The target is a terminase from a viral metagenome, possibly just one domain of it.

Target sequence: MSDVNYPLGYWKDFPGPYPQLVFADNARGLFAYGVKLKTKGFYGHFMWLIGPNELASQHWYFQRQKLDYYHNCYLKFVHNPSWSNLERIKILVAILNDLALPCYKTLYDVPGVIGQLFGLDWFNLPGFDFCSERGKYLQEVDSAYDLKYPNPSELNIWTKNSGRFEVSGRYTPG

Starting minibinder: SDEDEFFDELRKKLKKYYGFTDEEELEEFVSTIADAYSHYKEGGIEAAFDYISEVLGPDNQMKIAFALRSVKKLYKLTQ

Backbone model:
Amino acid sequence: MSDVNYPLGYWKDFPGPYPQLVFADNARGLFAYGVKLKTKGFYGHFMWLIGPNELASQHWYFQRQKLDYYHNCYLKFVHNPSWSNLERIKILVAILNDLALPCYKTLYDVPGVIGQLFGLDWFNLPGFDFCSERGKYLQEVDSAYDLKYPNPSELNIWTKNSGRFEVSGRYTPG
Amino acid sequence: SDEDEFFDELRKKLKKYYGFTDEEELEEFVSTIADAYSHYKEGGIEAAFDYISEVLGPDNQMKIAFALRSVKKLYKLTQ
Repeated sequence: MSDVNYPLGYWKDFPGPYPQLVFADNARGLFAYGVKLKTKGFYGHFMWLIGPNELASQHWYFQRQKLDYYHNCYLKFVHNPSWSNLERIKILVAILNDLALPCYKTLYDVPGVIGQLFGLDWFNLPGFDFCSERGKYLQEVDSAYDLKYPNPSELNIWTKNSGRFEVSGRYTPG
Repeated sequence: SDEDEFFDELRKKLKKYYGFTDEEELEEFVSTIADAYSHYKEGGIEAAFDYISEVLGPDNQMKIAFALRSVKKLYKLTQ
């Protein structure tokens, strides 16, 4: 069954394949809270596991994070088992390209996001979908990817409904 | 030259951020990237990927991705 729980250490030393799509719940901070409030979905954050103990995550800017940052979060790890080795590398290269950008080029529009939480355009603003916009790297290898500015729950549902993705496992805090 | 500067910066990154402390391992990896660049010019991403994967082993995904990214960056610099 694809719903196996592993301790955090397993994911820190995960032998592969990389990358993995990572969905997080119980993430903390203004950004994750706003995403869950607007979308009313279960998952509040999306990121990529790109190597041992290495996440590529859009917080205020696109950055590397260690898994320990999410020790209090429920995590689900997802991949397409049919990806070729080259396809996996193409996704990783696209992620690495954006990680190499100066942080100011990948910043969320913080004033716009805050204004959107209390403004007239709450439901149409792309700021709430920015972390799951990093699902865009799927376009490198998956011609069926058709999401525009998905939230984490929408991206999760898309992977489930496509029939091409499998759950590699989960992490439950505690 | 622009190539020399590229490889000098690459060596600094590999030492500082990617755990290359052995000069022989560092220079072997840098040579792999230089040779992969030649394959990229001749046969594109697939040729470079095949070469890098053969040298590093197909399971070494992050090093393969980094090497391939470096090759593409060098190619763009030389256009």

Every structure and every effect on binding described here is a computational prediction, not an experimental result.

## Design 1

For F49→H/K73→N, the predicted binding outcome against the starting design, our first baseline, is a large loss. The binder's F49, on helix 3, lies against target N85, L86 and I89, while K73, on helix 4, has no lasting target contact. The variant cannot be placed reliably on the target, and this pair alone does not show which edit is responsible.

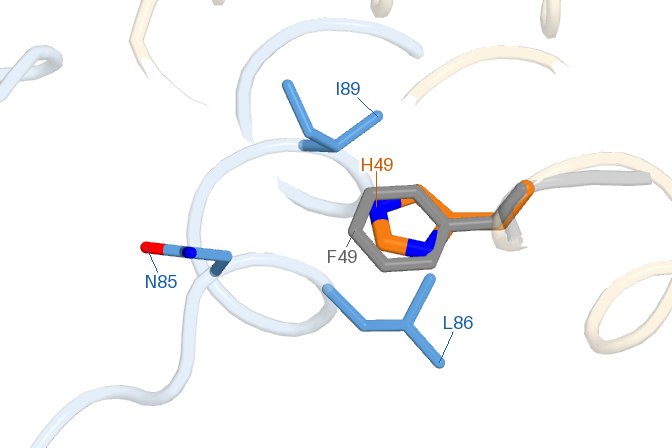
F49→H overlaid on the baseline pose near target N85, L86 and I89, with the old side chain gray, the new one orange and target residues blue. The close-ups each come from a single predicted structure, whose polar contacts are dashed; the text goes by what most predictions agree on, which may be fewer bonds.

## Design 2

Judged against the baseline, the A65→M/F66→L variant's predicted hold is much looser. On binder helix 4, A65 nestles against target I89 and L92, and F66 only grazes target L96. No dependable binding position emerges for the variant. Methionine may be too long for a space that fits alanine's methyl group, although F66→L could contribute.

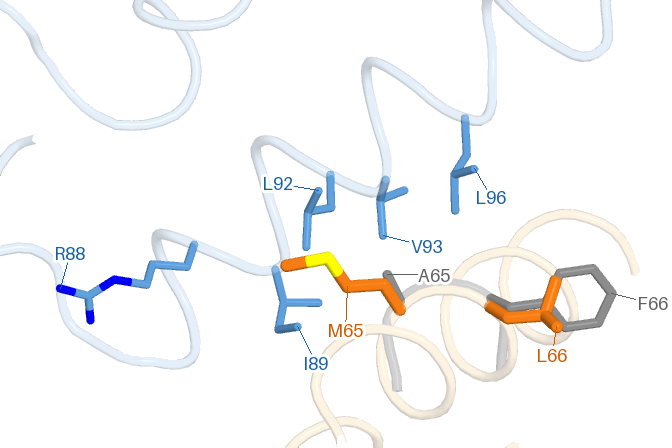
A65→M/F66→L overlaid on the baseline pose near target I89, L92 and L96.

## Design 3

Q61→R/L68→A seems to hurt predicted binding badly. The binder's Q61 hydrogen-bonds to the backbone of target Y18 and rests on target Y18 and I89, while L68 covers target V93. The variant's placement is uncertain. A longer, charged arginine could upset the hydrogen bond, and alanine offers V93 much less nonpolar surface, so either edit could be costly.

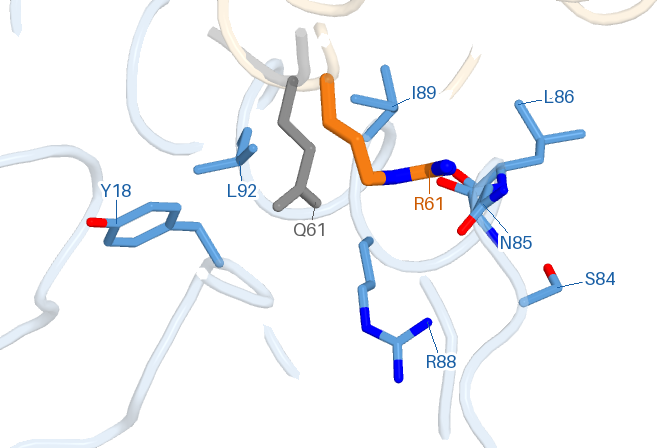
Q61→R overlaid on the baseline pose near target Y18, R88 and I89.

## Design 4

The bottom line on F49→H/F66→I is improved predicted binding. H49 sits against target N85, L86 and I89 as phenylalanine did, I66 still only brushes target L96, and the binder's A65 loses its contact with I89. Histidine keeps a flat ring and adds polarity that may suit N85, but the gain cannot be assigned to either edit. Since H49 is tolerated here, the loss in design 1 probably involves K73→N. Both new residues enter the baseline.

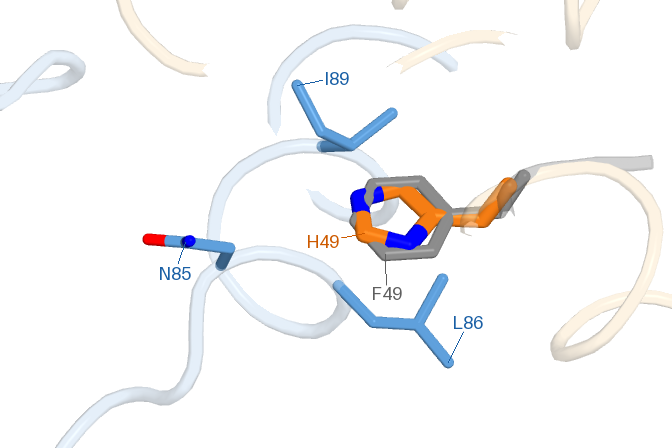
F49→H beside target N85, L86 and I89.

## Design 5

For L68→M, the modelled binding outcome relative to the new baseline is a large loss. The binder's L68 now rests on target I89, and with methionine there the complex has no reliable arrangement. Both side chains are hydrophobic and similar in size, which suggests that this site depends on leucine's particular shape.

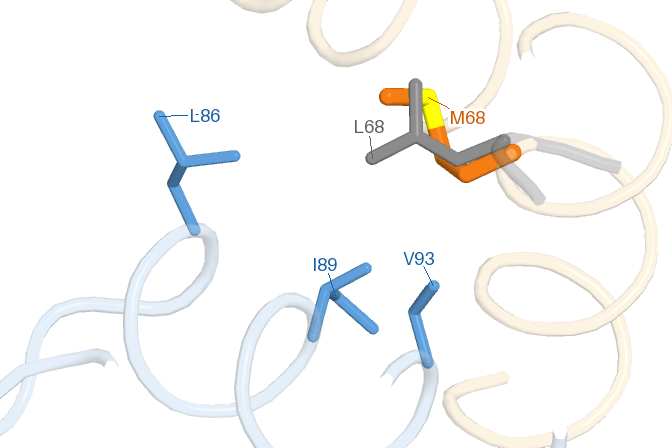
L68→M beside target L86, I89 and V93.

## Design 6

Next to the baseline, the I64→T variant's computed grip is looser. Position 64, on binder helix 4, contacts target I89 before and after the edit. Threonine keeps isoleucine's branch near the backbone but brings a hydroxyl group, probably a poor partner for a purely hydrocarbon side chain.

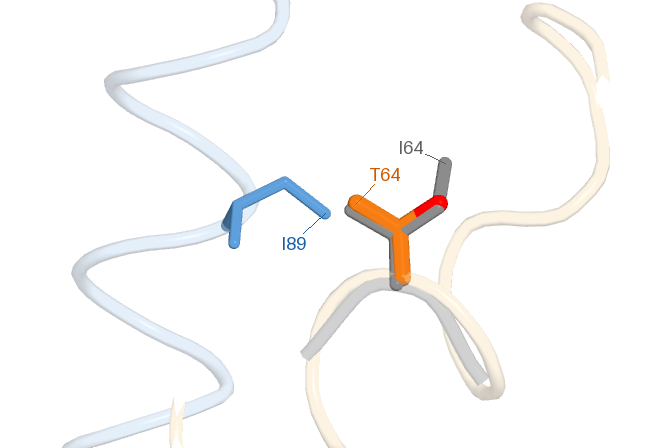
I64→T beside target I89.

## Design 7

K13→D/Y17→N appears to help predicted binding. Both positions are on binder helix 1, and neither makes a sustained target contact before or after, so the contacts do not explain the gain. The binder's more negative charge or a subtle change in its fold might matter. Both edits are carried forward.

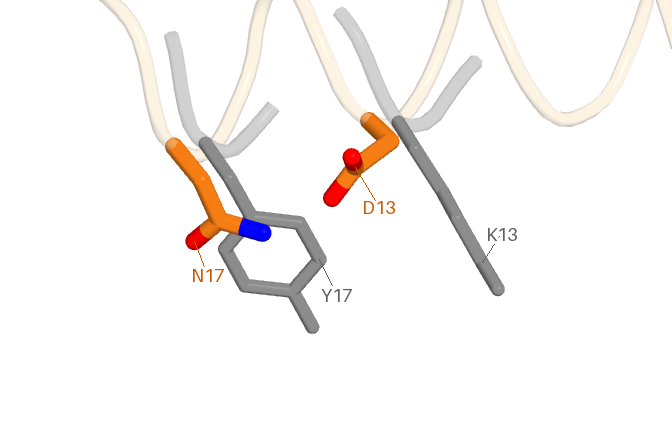
K13→D/Y17→N, with no target residue near enough to be drawn.

## Design 8

I45→V/Q61→R comes out with far poorer predicted binding than the updated baseline. I45, on binder helix 3, leans on target K90, and Q61 still hydrogen-bonds to the target's Y18 backbone. The variant finds no well-defined position. Q61→R has now appeared in two large losses, which casts suspicion on it, but it is never tested alone, and the shorter valine may also cover K90 less well.

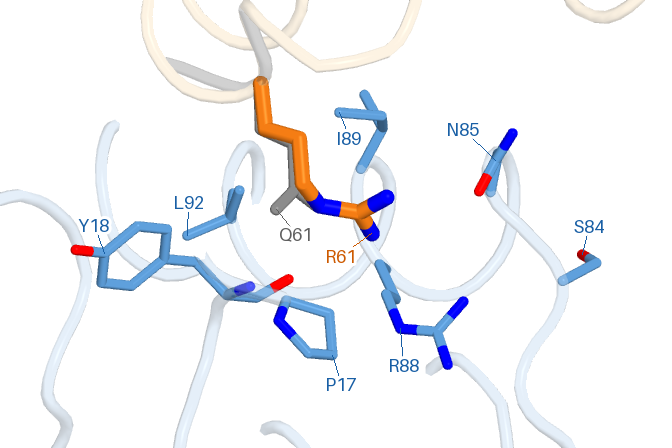
Q61→R overlaid on the baseline pose near target P17, Y18 and I89.

## Design 9

The expected binding outcome for L68→E, compared with the baseline, is a large loss. In this baseline the binder's L68 lies only lightly against target L86, I89 and V93, yet replacing it leaves no trustworthy model of the complex. These neighbors are all nonpolar, so a carboxylate would probably lose surrounding water without gaining a partner.

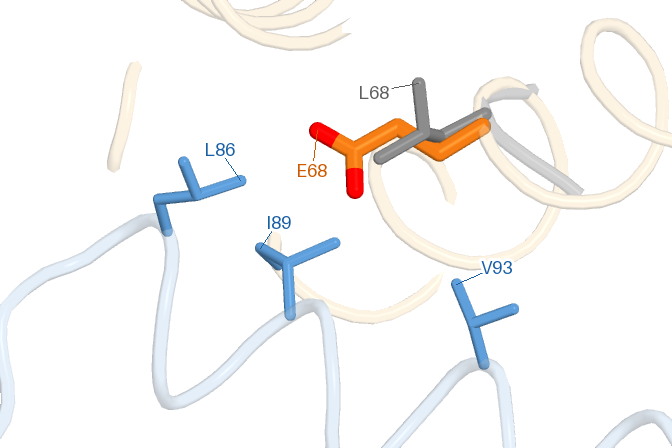
L68→E overlaid on the baseline pose near target L86, I89 and V93.

## Design 10

Set against the baseline, the H49→W/L68→K variant's predicted hold is far looser. The binder's H49 meets target N85, L86 and I89, with L68 skimming the adjoining hydrophobic patch, and the variant cannot be positioned with confidence. Tryptophan may be too bulky, while lysine again puts a charge at 68. The earlier single edits there suggest that L68→K could be enough.

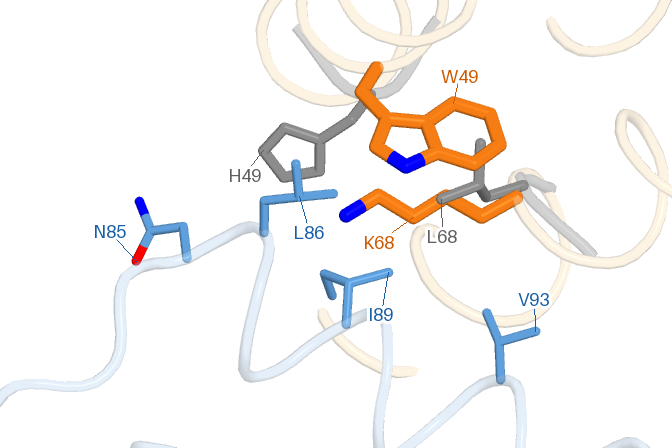
H49→W/L68→K overlaid on the baseline pose near target N85, L86, I89 and V93.

## Design 11

Y18→F/A65→I looks very harmful to predicted binding. The binder's own Y18, in a loop, hydrogen-bonds to target R64, and its A65 fits against target L92. The variant's binding position is unresolved. Phenylalanine lacks tyrosine's hydrogen-bonding hydroxyl, and isoleucine may crowd position 65 as methionine may have done, but the two effects cannot be separated.

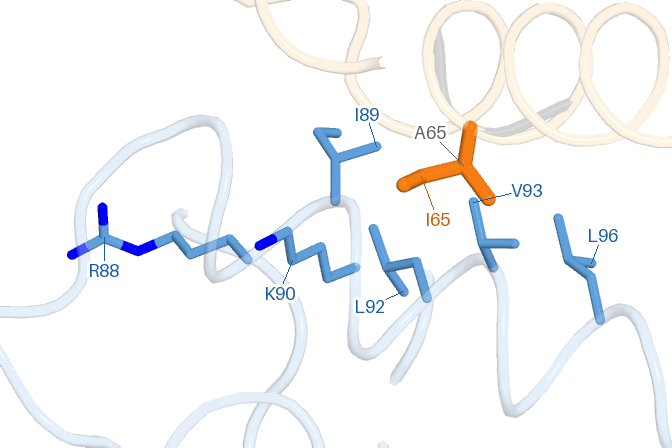
A65→I overlaid on the baseline pose near target I89, L92 and V93.

## Design 12

The bottom line on K72→L is better modelled binding. Position 72, on binder helix 4, just brushes target V93 as either lysine or leucine, so no new contact accounts for the gain. Removing a charge from the rim of the hydrophobic patch is a plausible reason. L72 joins the baseline.

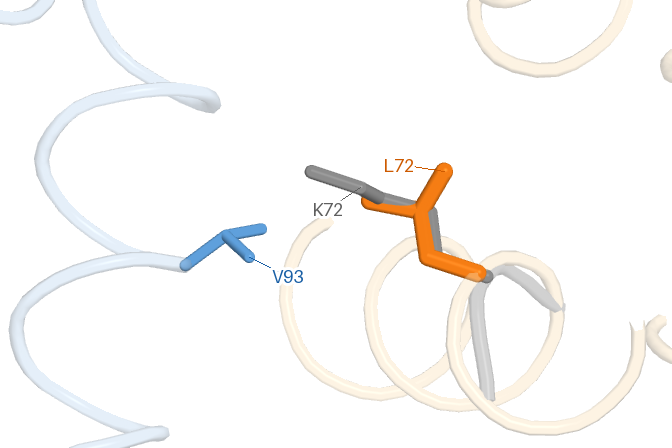
K72→L beside target V93.

## Design 13

For H49→L/A65→G, the predicted result against this baseline is a large loss of binding. L49 keeps target L86 and I89 but lets go of N85. G65 gives up alanine's packing on target L92 and only grazes I89, V93 and L96.

The changes spread. The binder's Q61 loses its contact with target I89, its R69 trades a hydrogen bond to target N97 for one to the L96 backbone, and its N17 gains a backbone hydrogen bond with target R64. The binder seems to have shifted, and the new bonds do not compensate. Glycine may also weaken helix 4, though neither edit is isolated.

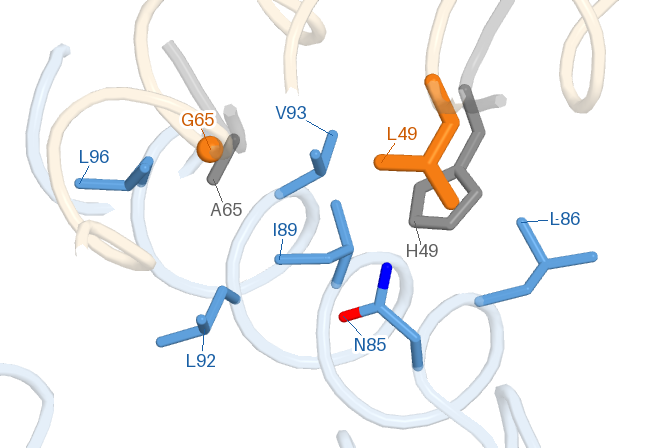
H49→L/A65→G beside target N85, L86, I89 and L92.

## Design 14

Judged against the baseline, the H49→Y/R69→H variant's expected hold is looser. Y49 retains target N85, L86 and I89. On binder helix 4, H69 matches arginine's contacts with target V93, L96 and N97, including the hydrogen bond to N97. Meanwhile target I89 gains contact with the binder's A65 and loses it with L68. That small rearrangement may matter, but the contacts give no clear cause.

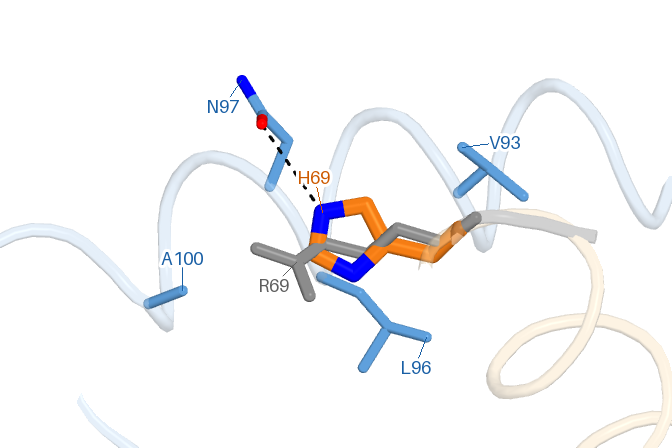
R69→H beside target V93, L96, N97 and A100.

## Design 15

A65→P/L72→M seems to hurt computed binding severely. In the baseline, the binder's A65 sits on target L92 and L72 lightly touches target V93, whereas the variant has no dependable placement. Proline cannot donate a backbone hydrogen bond and tends to kink a helix, making it the likelier cause, though L72→M is not tested separately.

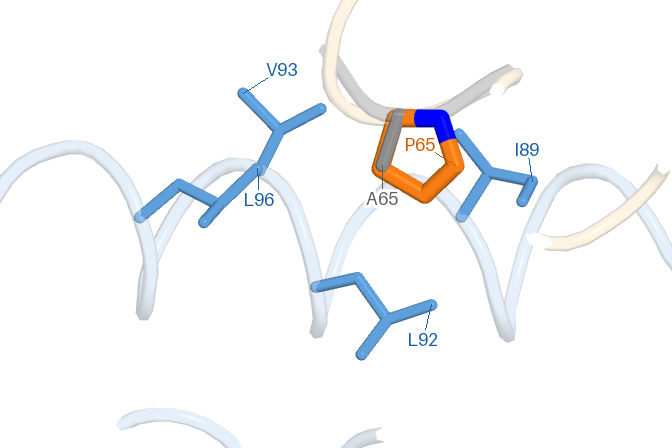
A65→P overlaid on the baseline pose near target I89, L92, V93 and L96.

## Design 16

On balance, E46→K/R69→L gives poorer predicted binding. On binder helix 3, K46 lies against target L86, which glutamate only skimmed. L69 preserves the packing on target V93, L96 and N97 but cannot make arginine's hydrogen bond to N97, and the binder's L68 again loses target I89. The missing bond may contribute, though design 14 keeps it and also declines, and the charge reversal at 46 could matter too.

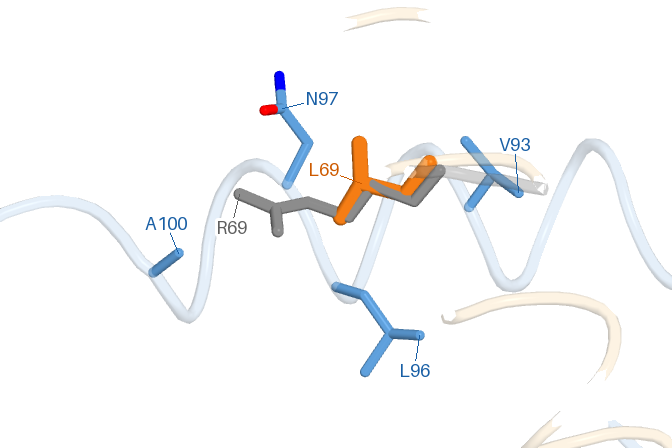
R69→L beside target V93, L96, N97 and A100.

## Design 17

The modelled binding outcome for E46→L/L68→I, relative to the baseline, is a large loss. L46 grazes target L86 as glutamate did, I68 keeps leucine's contacts with target I89 and V93, and the binder's A65 gains I89. These contacts do not explain the drop. Isoleucine's different branching may fit poorly, consistent with the other replacements at 68, but losing E46 is also a candidate.

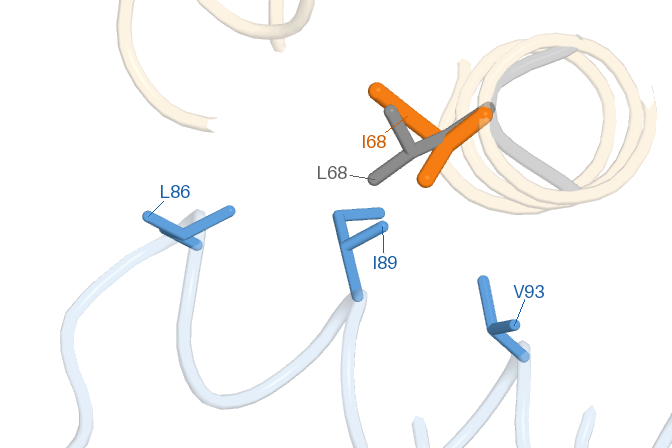
L68→I beside target L86, I89 and V93.

## Design 18

Compared with the baseline, the I64→V variant's predicted hold is neither appreciably firmer nor looser. V64 still rests on target I89, which the binder's A65 now contacts too. Valine is nearly the same shape as threonine, so the contrast with design 6 suggests that nonpolar character matters more here than length. The baseline keeps I64.

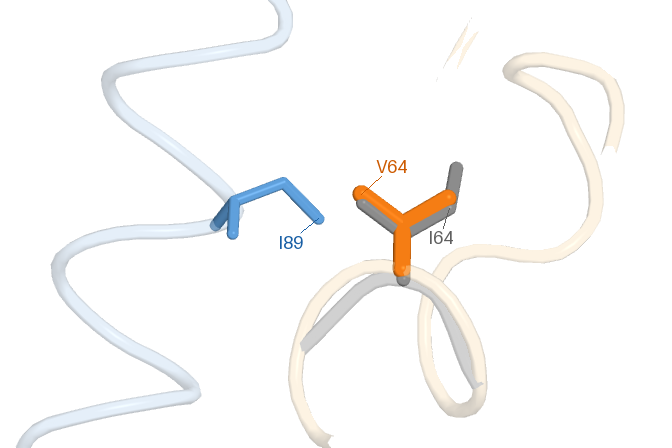
I64→V beside target I89.

## Final design

The best overall is design 12, which carries K13→D/Y17→N/F49→H/F66→I/K72→L. It is predicted to bind far better than the starting design, with a confidently modelled interface.

Final sequence: SDEDEFFDELRKDLKKNYGFTDEEELEEFVSTIADAYSHYKEGGIEAAHDYISEVLGPDNQMKIAIALRSVLKLYKLTQ

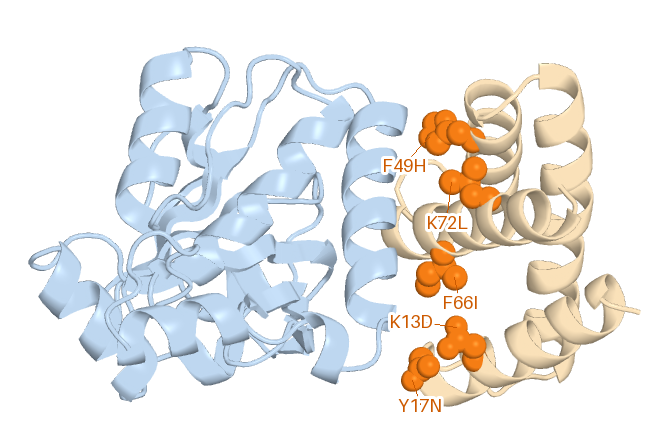
The whole final complex, with the target pale blue, the binder pale orange and the side chains that differ from the start as orange spheres.

## What the target wants

The predictions favor a close, mostly nonpolar fit along the target helix from N85 to N97. Binder helix 4 supplies most of it, with I64 on target I89, A65 on L92, L68 on I89 and V93, and M62, which is never varied, on I50 and L96. Position 64 accepts isoleucine or valine but does worse with polar threonine. Alanine at 65 and leucine at 68 look least negotiable, since every design that changes either fares much worse, although only methionine and glutamate at 68 are tested alone. At the rim, position 72 favors leucine over lysine.

On binder helix 3, I45 covers target K90, and a modest ring at 49 spans target N85, L86 and I89. Designs with tryptophan, tyrosine or leucine at 49 all trail their histidine baselines, always with a second edit present.

Hydrogen bonds flank this core, from binder Q61 to the target's Y18 backbone, binder R69 to target N97, and binder Y18 to target R64. The predictions favor keeping these residues, though the evidence comes from paired edits. They disfavor charge at 68 and, less directly, bulk, glycine or proline at 65 and arginine at 61. Positions off the interface also deserve attention, since K13→D/Y17→N improves predicted binding without any steady contact with the target.